The target was the phosphocarrier protein HPr from Peptacetobacter hiranonis.

Target sequence: MITKDIVVNTIGGIHVGIAVRIKTIIQNREERVFIKYNSEVVNCKNVLKVVALNIMHGQMITLMVDGINEEEVLEKIEKIIT

Starting nanobody, numbered sequentially along the chain: QVQLVESGGGLVQAGGSLRLSCAASGYTSIIYAMGWYRQAPGKERELVAGIELSDGTTYYADSVKGRFTISRDNAKNTVYLQMNSLKPEDTAVYYCAAWPDDPDNADYWGQGTQVTVSS

The two are predicted to dock like this:
Amino acid sequence: MITKDIVVNTIGGIHVGIAVRIKTIIQNREERVFIKYNSEVVNCKNVLKVVALNIMHGQMITLMVDGINEEEVLEKIEKIIT
Amino acid sequence: QVQLVESGGGLVQAGGSLRLSCAASGYTSIIYAMGWYRQAPGKERELVAGIELSDGTTYYADSVKGRFTISRDNAKNTVYLQMNSLKPEDTAVYYCAAWPDDPDNADYWGQGTQVTVSS
């Protein structure tokens, strides 16, 4: 498992559109991906739970990825949200 | 283009029930999900319930679990929020939202309907 603290730079934060892009990257992969924000940890396969975190532009999250290609997956997701 | 028409708000006593409706029309993109936010005065907007249109997966805020039920009528492009066992803290403006699956499209919002729960 690798983790990274990331400042969200998308204009609308992590809204439904961003959450769906993250799910699309991970839906056919073995890796597990989580967002930690304000003491909540949410699996990114759950789009509406991610949206419910209410993460705005400029806020910091911890991105957590566990699996064989965890570094590649983390980089792909980081590019979506920065 | 996209119109969301909300109805069903009003004044109700604590312990009562209301059913909100949201009809969507005029959209040209695929809508991923529909749902309900609420906002009370001086509070942040809260996602109350949502439903994914492809498979019916639902989300509920912890504050409403077991009391609220979201459902859809595919034939009418309508979602409903059944609100049971209402409490004064449920008092808010309730907004229907529709979320496209394209990150370049803005989310769609209704105008809101007031729900007031008296003690």

All structures and outcomes below were predicted by computer, and none was tested experimentally.

## Round 1: Ile51Val

Ile51Val shortened a side chain in the nanobody's CDR2 that only grazed the target's Leu48. The mutation was predicted to be harmless but brought no gain, so the starting design remained the template. Val51 grazed Leu48 too, suggesting that the missing carbon had contributed little.

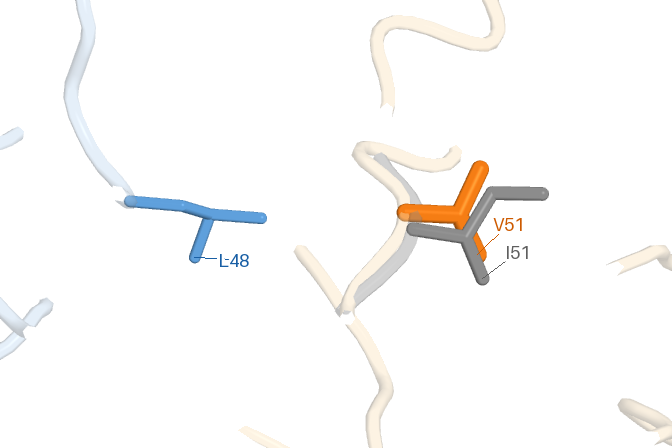
Ile51Val beside Leu48, with the old side chain in gray, the new one in orange and the target in blue. Each close-up shows one of several predicted models, with close polar atoms joined by dashes; the discussion ignores those that don't recur across predictions.

## Round 2: Tyr59Arg

Tyr59Arg replaced a CDR2 ring that lay against the target's Leu48, Lys49 and Ala52. The modelled interface deteriorated sharply, and Tyr59 stayed. No reliable binding arrangement emerged. Arginine probably lacked the broad face needed to cover this helix, and its charge may have been repelled by Lys49.

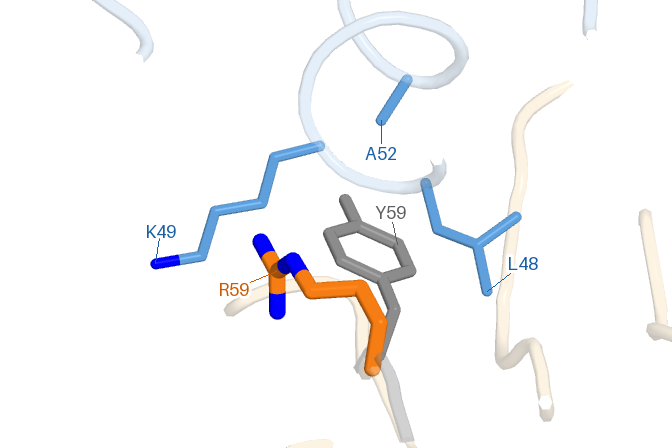
Tyr59Arg overlaid on the template's pose, with target residues Leu48, Lys49 and Ala52.

## Round 3: Ala33Arg

Ala33Arg put a long, charged side chain in CDR1, where alanine lightly touched the target's Leu48. The variant was expected to be a much weaker binder and was dropped. It could not be placed with confidence, perhaps because arginine was too large and polar for this hydrophobic spot.

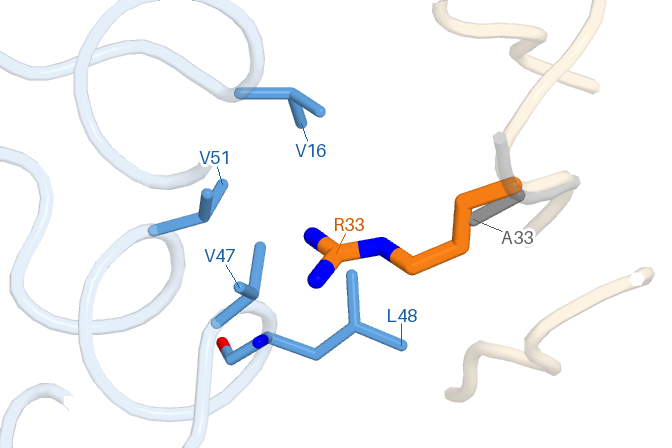
Ala33Arg overlaid on the template's pose, with target residues Val16, Val47, Leu48 and Val51.

## Round 4: Trp99Leu

Trp99Leu shrank a CDR3 residue that spanned the target's Val16 and Leu48. The modelled interface improved, and the mutation entered the template. Leu99 kept only the Val16 contact, while the binder's Ala33 now packed against Leu48. The smaller side chain may have let the surfaces settle closer together.

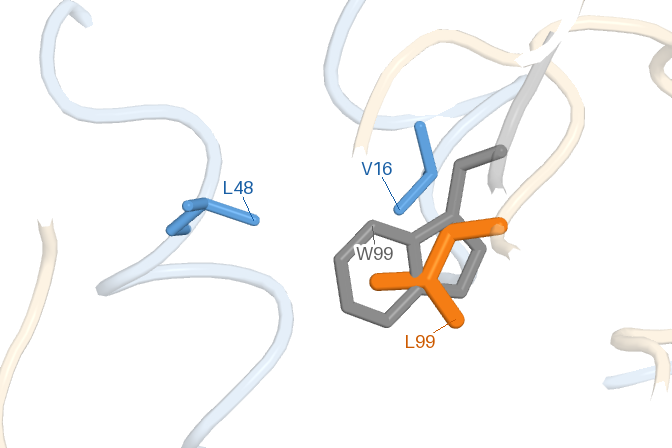
Trp99Leu with target residues Val16 and Leu48.

## Round 5: Tyr59Glu

Tyr59Glu substituted an acid for the ring covering the target's Leu48, Lys49 and Ala52. This was predicted to be very harmful and was not kept. The complex became uncertain. Any attraction to Lys49 apparently failed to make up for the lost aromatic packing.

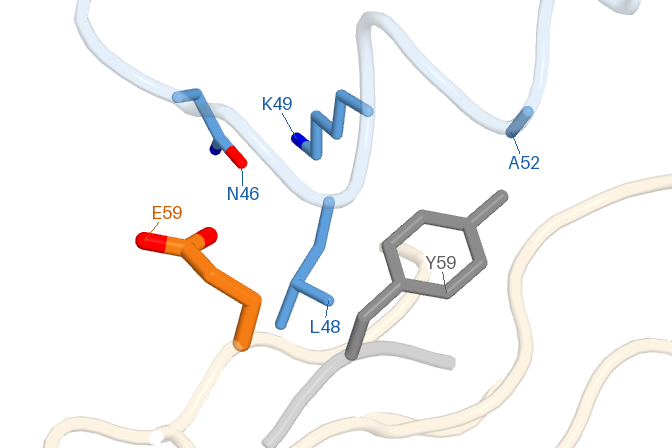
Tyr59Glu with target residues Asn46, Leu48, Lys49 and Ala52.

## Round 6: Glu52Tyr

In CDR2, Glu52Tyr exchanged a glutamate resting on the target's Leu48 for an aromatic residue. The change was expected to hurt badly, so Glu52 remained. There was no dependable pose to inspect, though a rigid ring may have fitted less easily than the flexible glutamate.

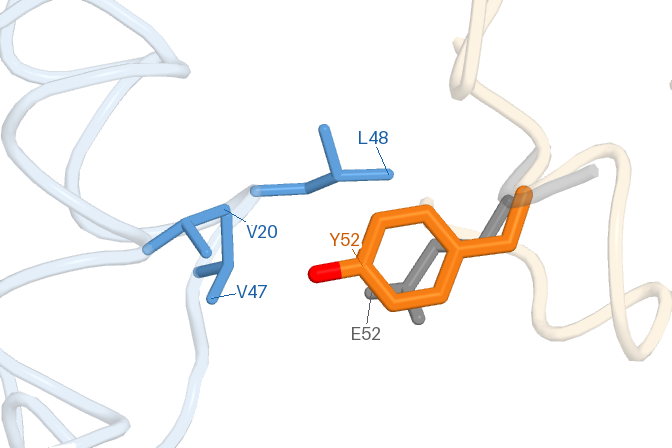
Glu52Tyr overlaid on the template's pose, with target residues Val20, Val47 and Leu48.

## Round 7: Tyr32Phe/Leu99Tyr

Tyr32Phe/Leu99Tyr removed the hydroxyl from a CDR1 ring touching the target's Val16, Val20 and Val47, and enlarged the CDR3 residue on Val16. The pair was predicted to be highly harmful and was discarded. No convincing complex formed. Neither mutation was tried alone, so the loss could not be assigned to either.

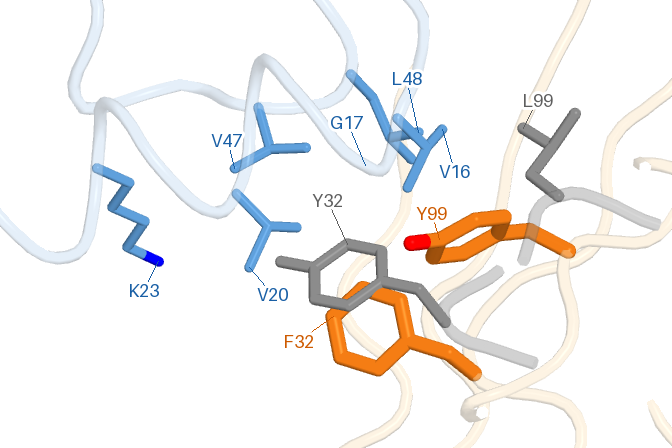
Tyr32Phe/Leu99Tyr overlaid on the template's pose, with target residues including Val16, Val20, Val47 and Leu48.

## Round 8: Glu52Trp

Glu52Trp placed the largest side chain where glutamate met the target's Leu48. A far weaker binder was expected, and the template was unchanged. The nanobody's placement was unreliable, which could reflect either crowding or loss of the carboxylate.

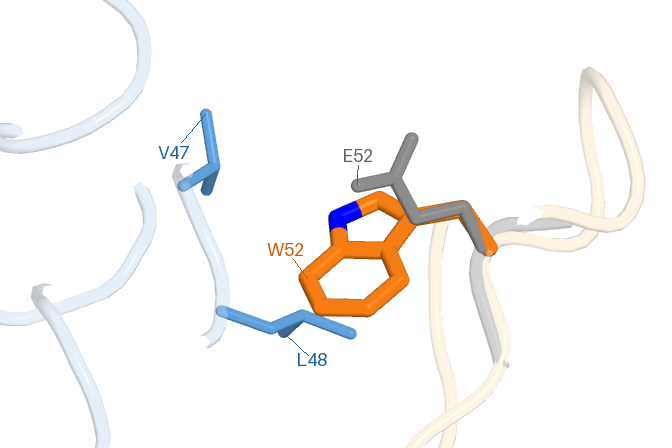
Glu52Trp overlaid on the template's pose, with target residues Val47 and Leu48.

## Round 9: Glu52Leu

Glu52Leu swapped the same glutamate, against the target's Leu48, for a hydrophobic residue of similar size. The modelled interface deteriorated severely, and the mutation was rejected. Again no trustworthy pose appeared. Bulk alone could hardly explain all three substitutions, so glutamate's charge or polarity probably mattered, although its contacts did not show why.

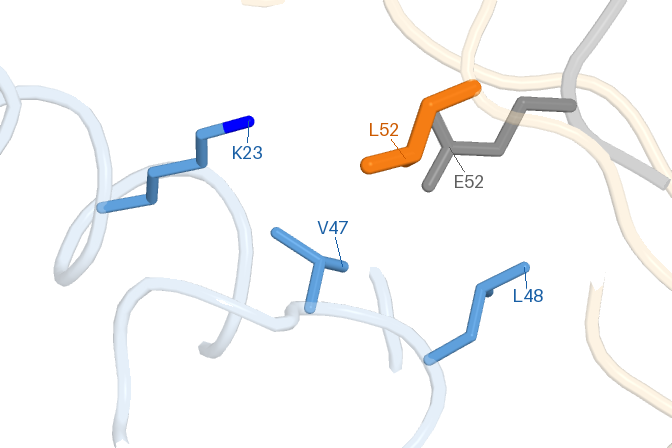
Glu52Leu with target residues Lys23, Val47 and Leu48.

## Round 10: Ala33Leu

Ala33Leu enlarged the alanine that now sat against the target's Leu48. The mutation was expected to hurt and was left out. Leu33 reached both Val16 and Leu48, but a hydrogen bond from the binder's Pro103 backbone to the target's His15 disappeared. The added bulk may have shifted CDR3, consistent with the larger loss for arginine here.

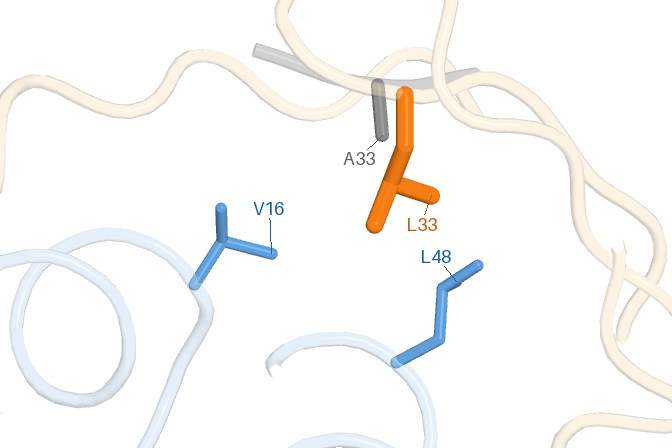
Ala33Leu with target residues Val16 and Leu48.

## Round 11: Tyr32Asp

Tyr32Asp introduced a short acid in place of the ring contacting the target's Val16, Val20 and Val47. The prediction was for a much weaker binder, and Tyr32 was retained. The binding geometry became unclear, plausibly because a charge now faced three nonpolar valines.

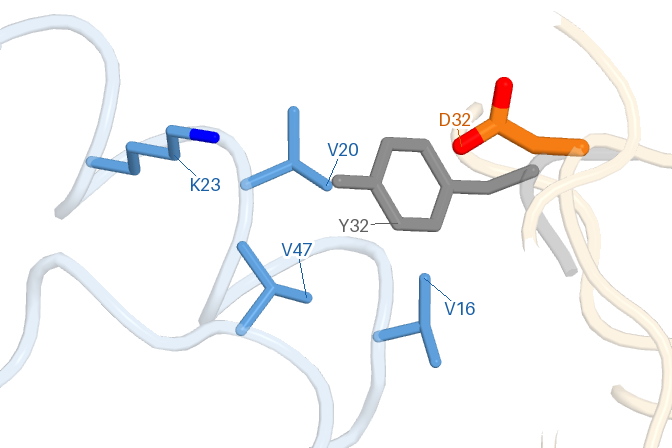
Tyr32Asp overlaid on the template's pose, with target residues Val16, Val20, Lys23 and Val47.

## Round 12: Tyr32Ile

Tyr32Ile traded the ring on those three target valines for a branched hydrophobic side chain. It was predicted to be very harmful and was set aside. No well-defined complex resulted. Hydrophobicity alone seemed insufficient without tyrosine's reach, flat shape or hydroxyl.

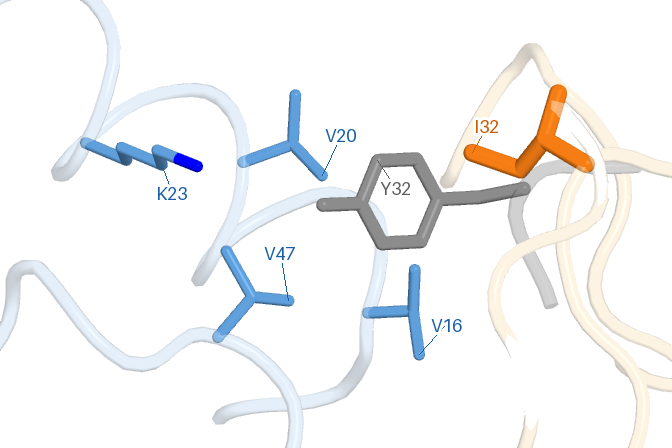
Tyr32Ile overlaid on the template's pose, with target residues Val16, Val20, Lys23 and Val47.

## Round 13: Asp101Glu

Asp101Glu lengthened a CDR3 acid that only brushed the target's Val16, Gly17 and Val20. The mutation was expected to help, and it joined Leu99 in the template. Glu101 packed against Val20. With the charge unchanged, the likely benefit was the reach of one extra methylene.

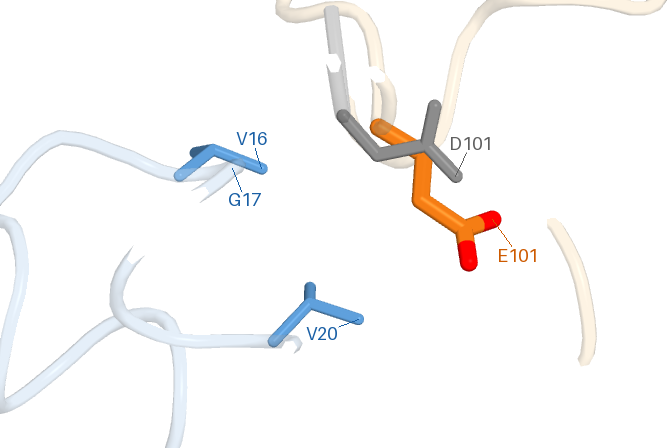
Asp101Glu with target residues Val16, Gly17 and Val20.

## Round 14: Leu99Asp

Leu99Asp put a charge where leucine rested on the target's Val16. The modelled interface deteriorated greatly, so the template kept leucine. The variant found no reliable placement. Aspartate probably gave up hydrophobic contact and was costly to strip of water.

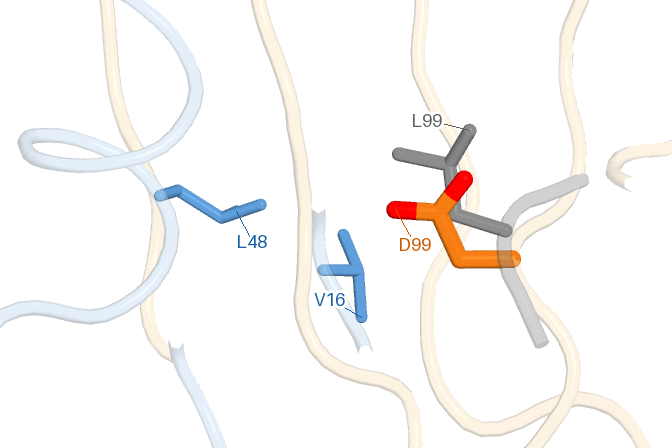
Leu99Asp overlaid on the template's pose, with target residues Val16 and Leu48.

## Round 15: Tyr59Glu

Tyr59Glu was repeated with Glu101 present, again replacing the ring on the target's Leu48, Lys49 and Ala52. It was expected to hurt severely and was dropped. This time the contacts were interpretable: Glu59 touched Leu48 and Lys49 but not Ala52, and the binder's Ala33 lost its packing on Leu48. The ring thus appeared to help seat the nanobody along this helix.

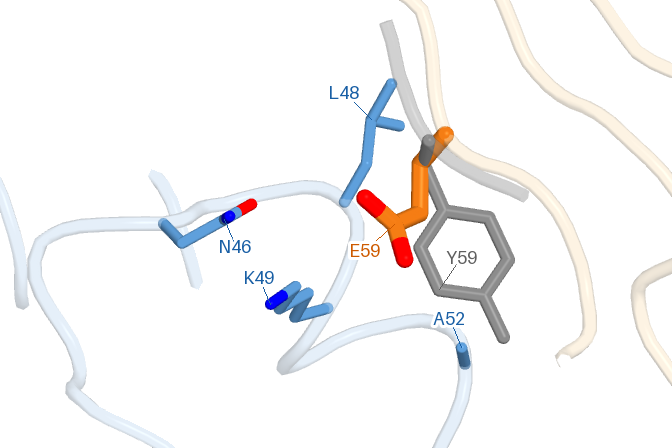
Tyr59Glu with target residues Asn46, Leu48, Lys49 and Ala52.

## Round 16: Ser54Arg/Leu99Met

Ser54Arg/Leu99Met changed a CDR2 serine with no consistent target contact and the leucine on the target's Val16. The variant was expected to be a stronger binder, and both mutations were carried forward. Met99 still touched Val16, while Arg54 found no regular partner. Flexible methionine may have fitted better, or arginine may have acted indirectly, but the contacts did not explain the gain and neither mutation was tested alone.

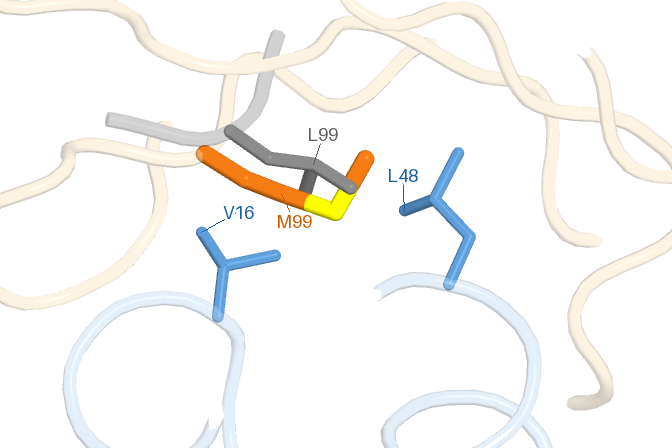
Leu99Met with target residues Val16 and Leu48.

## Round 17: Gly50Lys

Gly50Lys added a long, basic side chain in CDR2, where glycine just skimmed the target's Leu48. Predicted to be strongly harmful, it was not adopted. No credible pose was obtained, possibly because lysine filled space that Leu48 needed.

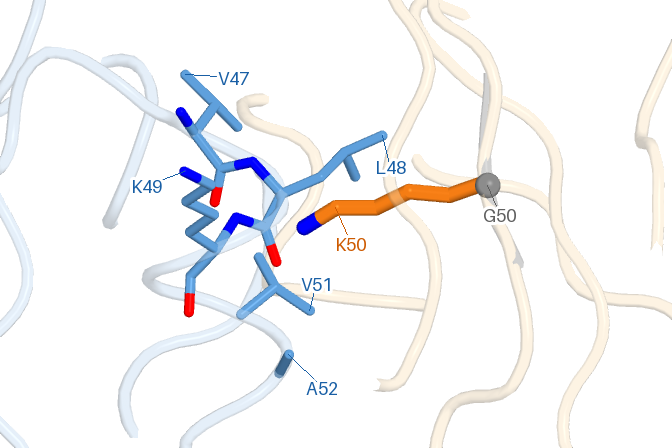
Gly50Lys overlaid on the template's pose, with target residues Val47, Leu48, Lys49, Val51 and Ala52.

## Round 18: Tyr32Ser

Tyr32Ser kept a hydroxyl but removed the ring lying on the target's Val16, Val20 and Val47. The modelled interface deteriorated drastically, and the template stood. The pose was again doubtful. As with aspartate and isoleucine, the likely problem was poor coverage of the three valines.

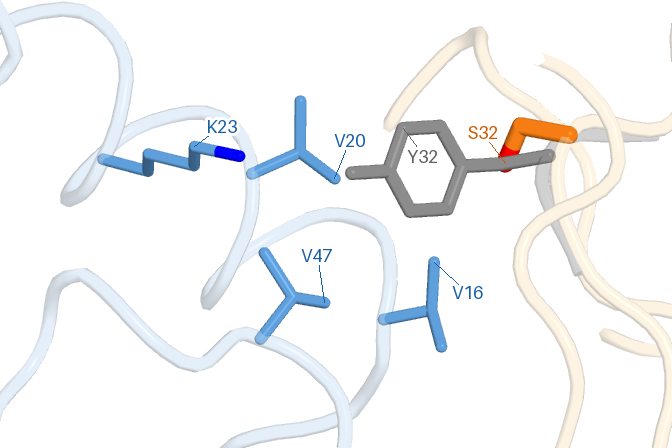
Tyr32Ser overlaid on the template's pose, with target residues Val16, Val20, Lys23 and Val47.

## Final design

The best design came from round 16 and carried Ser54Arg/Trp99Met/Asp101Glu relative to the start. It was expected to be a much stronger binder than the starting nanobody, although its interface was modelled with only moderate confidence.

Final sequence: QVQLVESGGGLVQAGGSLRLSCAASGYTSIIYAMGWYRQAPGKERELVAGIELRDGTTYYADSVKGRFTISRDNAKNTVYLQMNSLKPEDTAVYYCAAMPEDPDNADYWGQGTQVTVSS

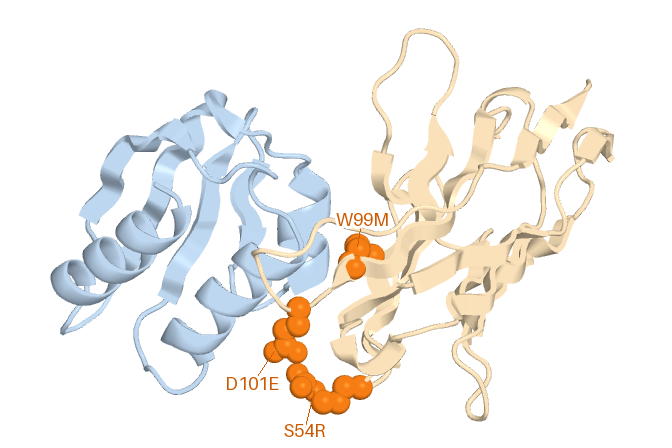
The final complex, with the target in pale blue, the binder in pale orange and the side chains that differ from the start as orange spheres.

## What the target wants

The predictions favored a close fit over two largely hydrophobic helical patches of HPr, around Val16 and Val20 and from Val47 to Ala52. The binder's Tyr32 bridged them, and its Tyr59 covered the second. Binder position 99 did best with a medium-sized hydrophobic residue against Val16: leucine, or methionine together with Arg54. At position 101, glutamate reached the target's Val20 better than aspartate. Around the target's Leu48, the models preferred small residues at binder positions 33 and 50, and glutamate at 52.

Other final contacts were never probed by mutation. In the binder's framework, Leu47 touched the target's Ala52, and Glu44 hydrogen-bonded to the target's Asn54. The binder's Pro103 lay against Gly17, Ile18 and Arg21 of HPr, with a backbone hydrogen bond to His15.

The predictions argued against removing the binder's aromatic rings at 32 or 59, enlarging positions 33 or 50, placing an acid at 99, or making position 52 hydrophobic simply because it faced a leucine.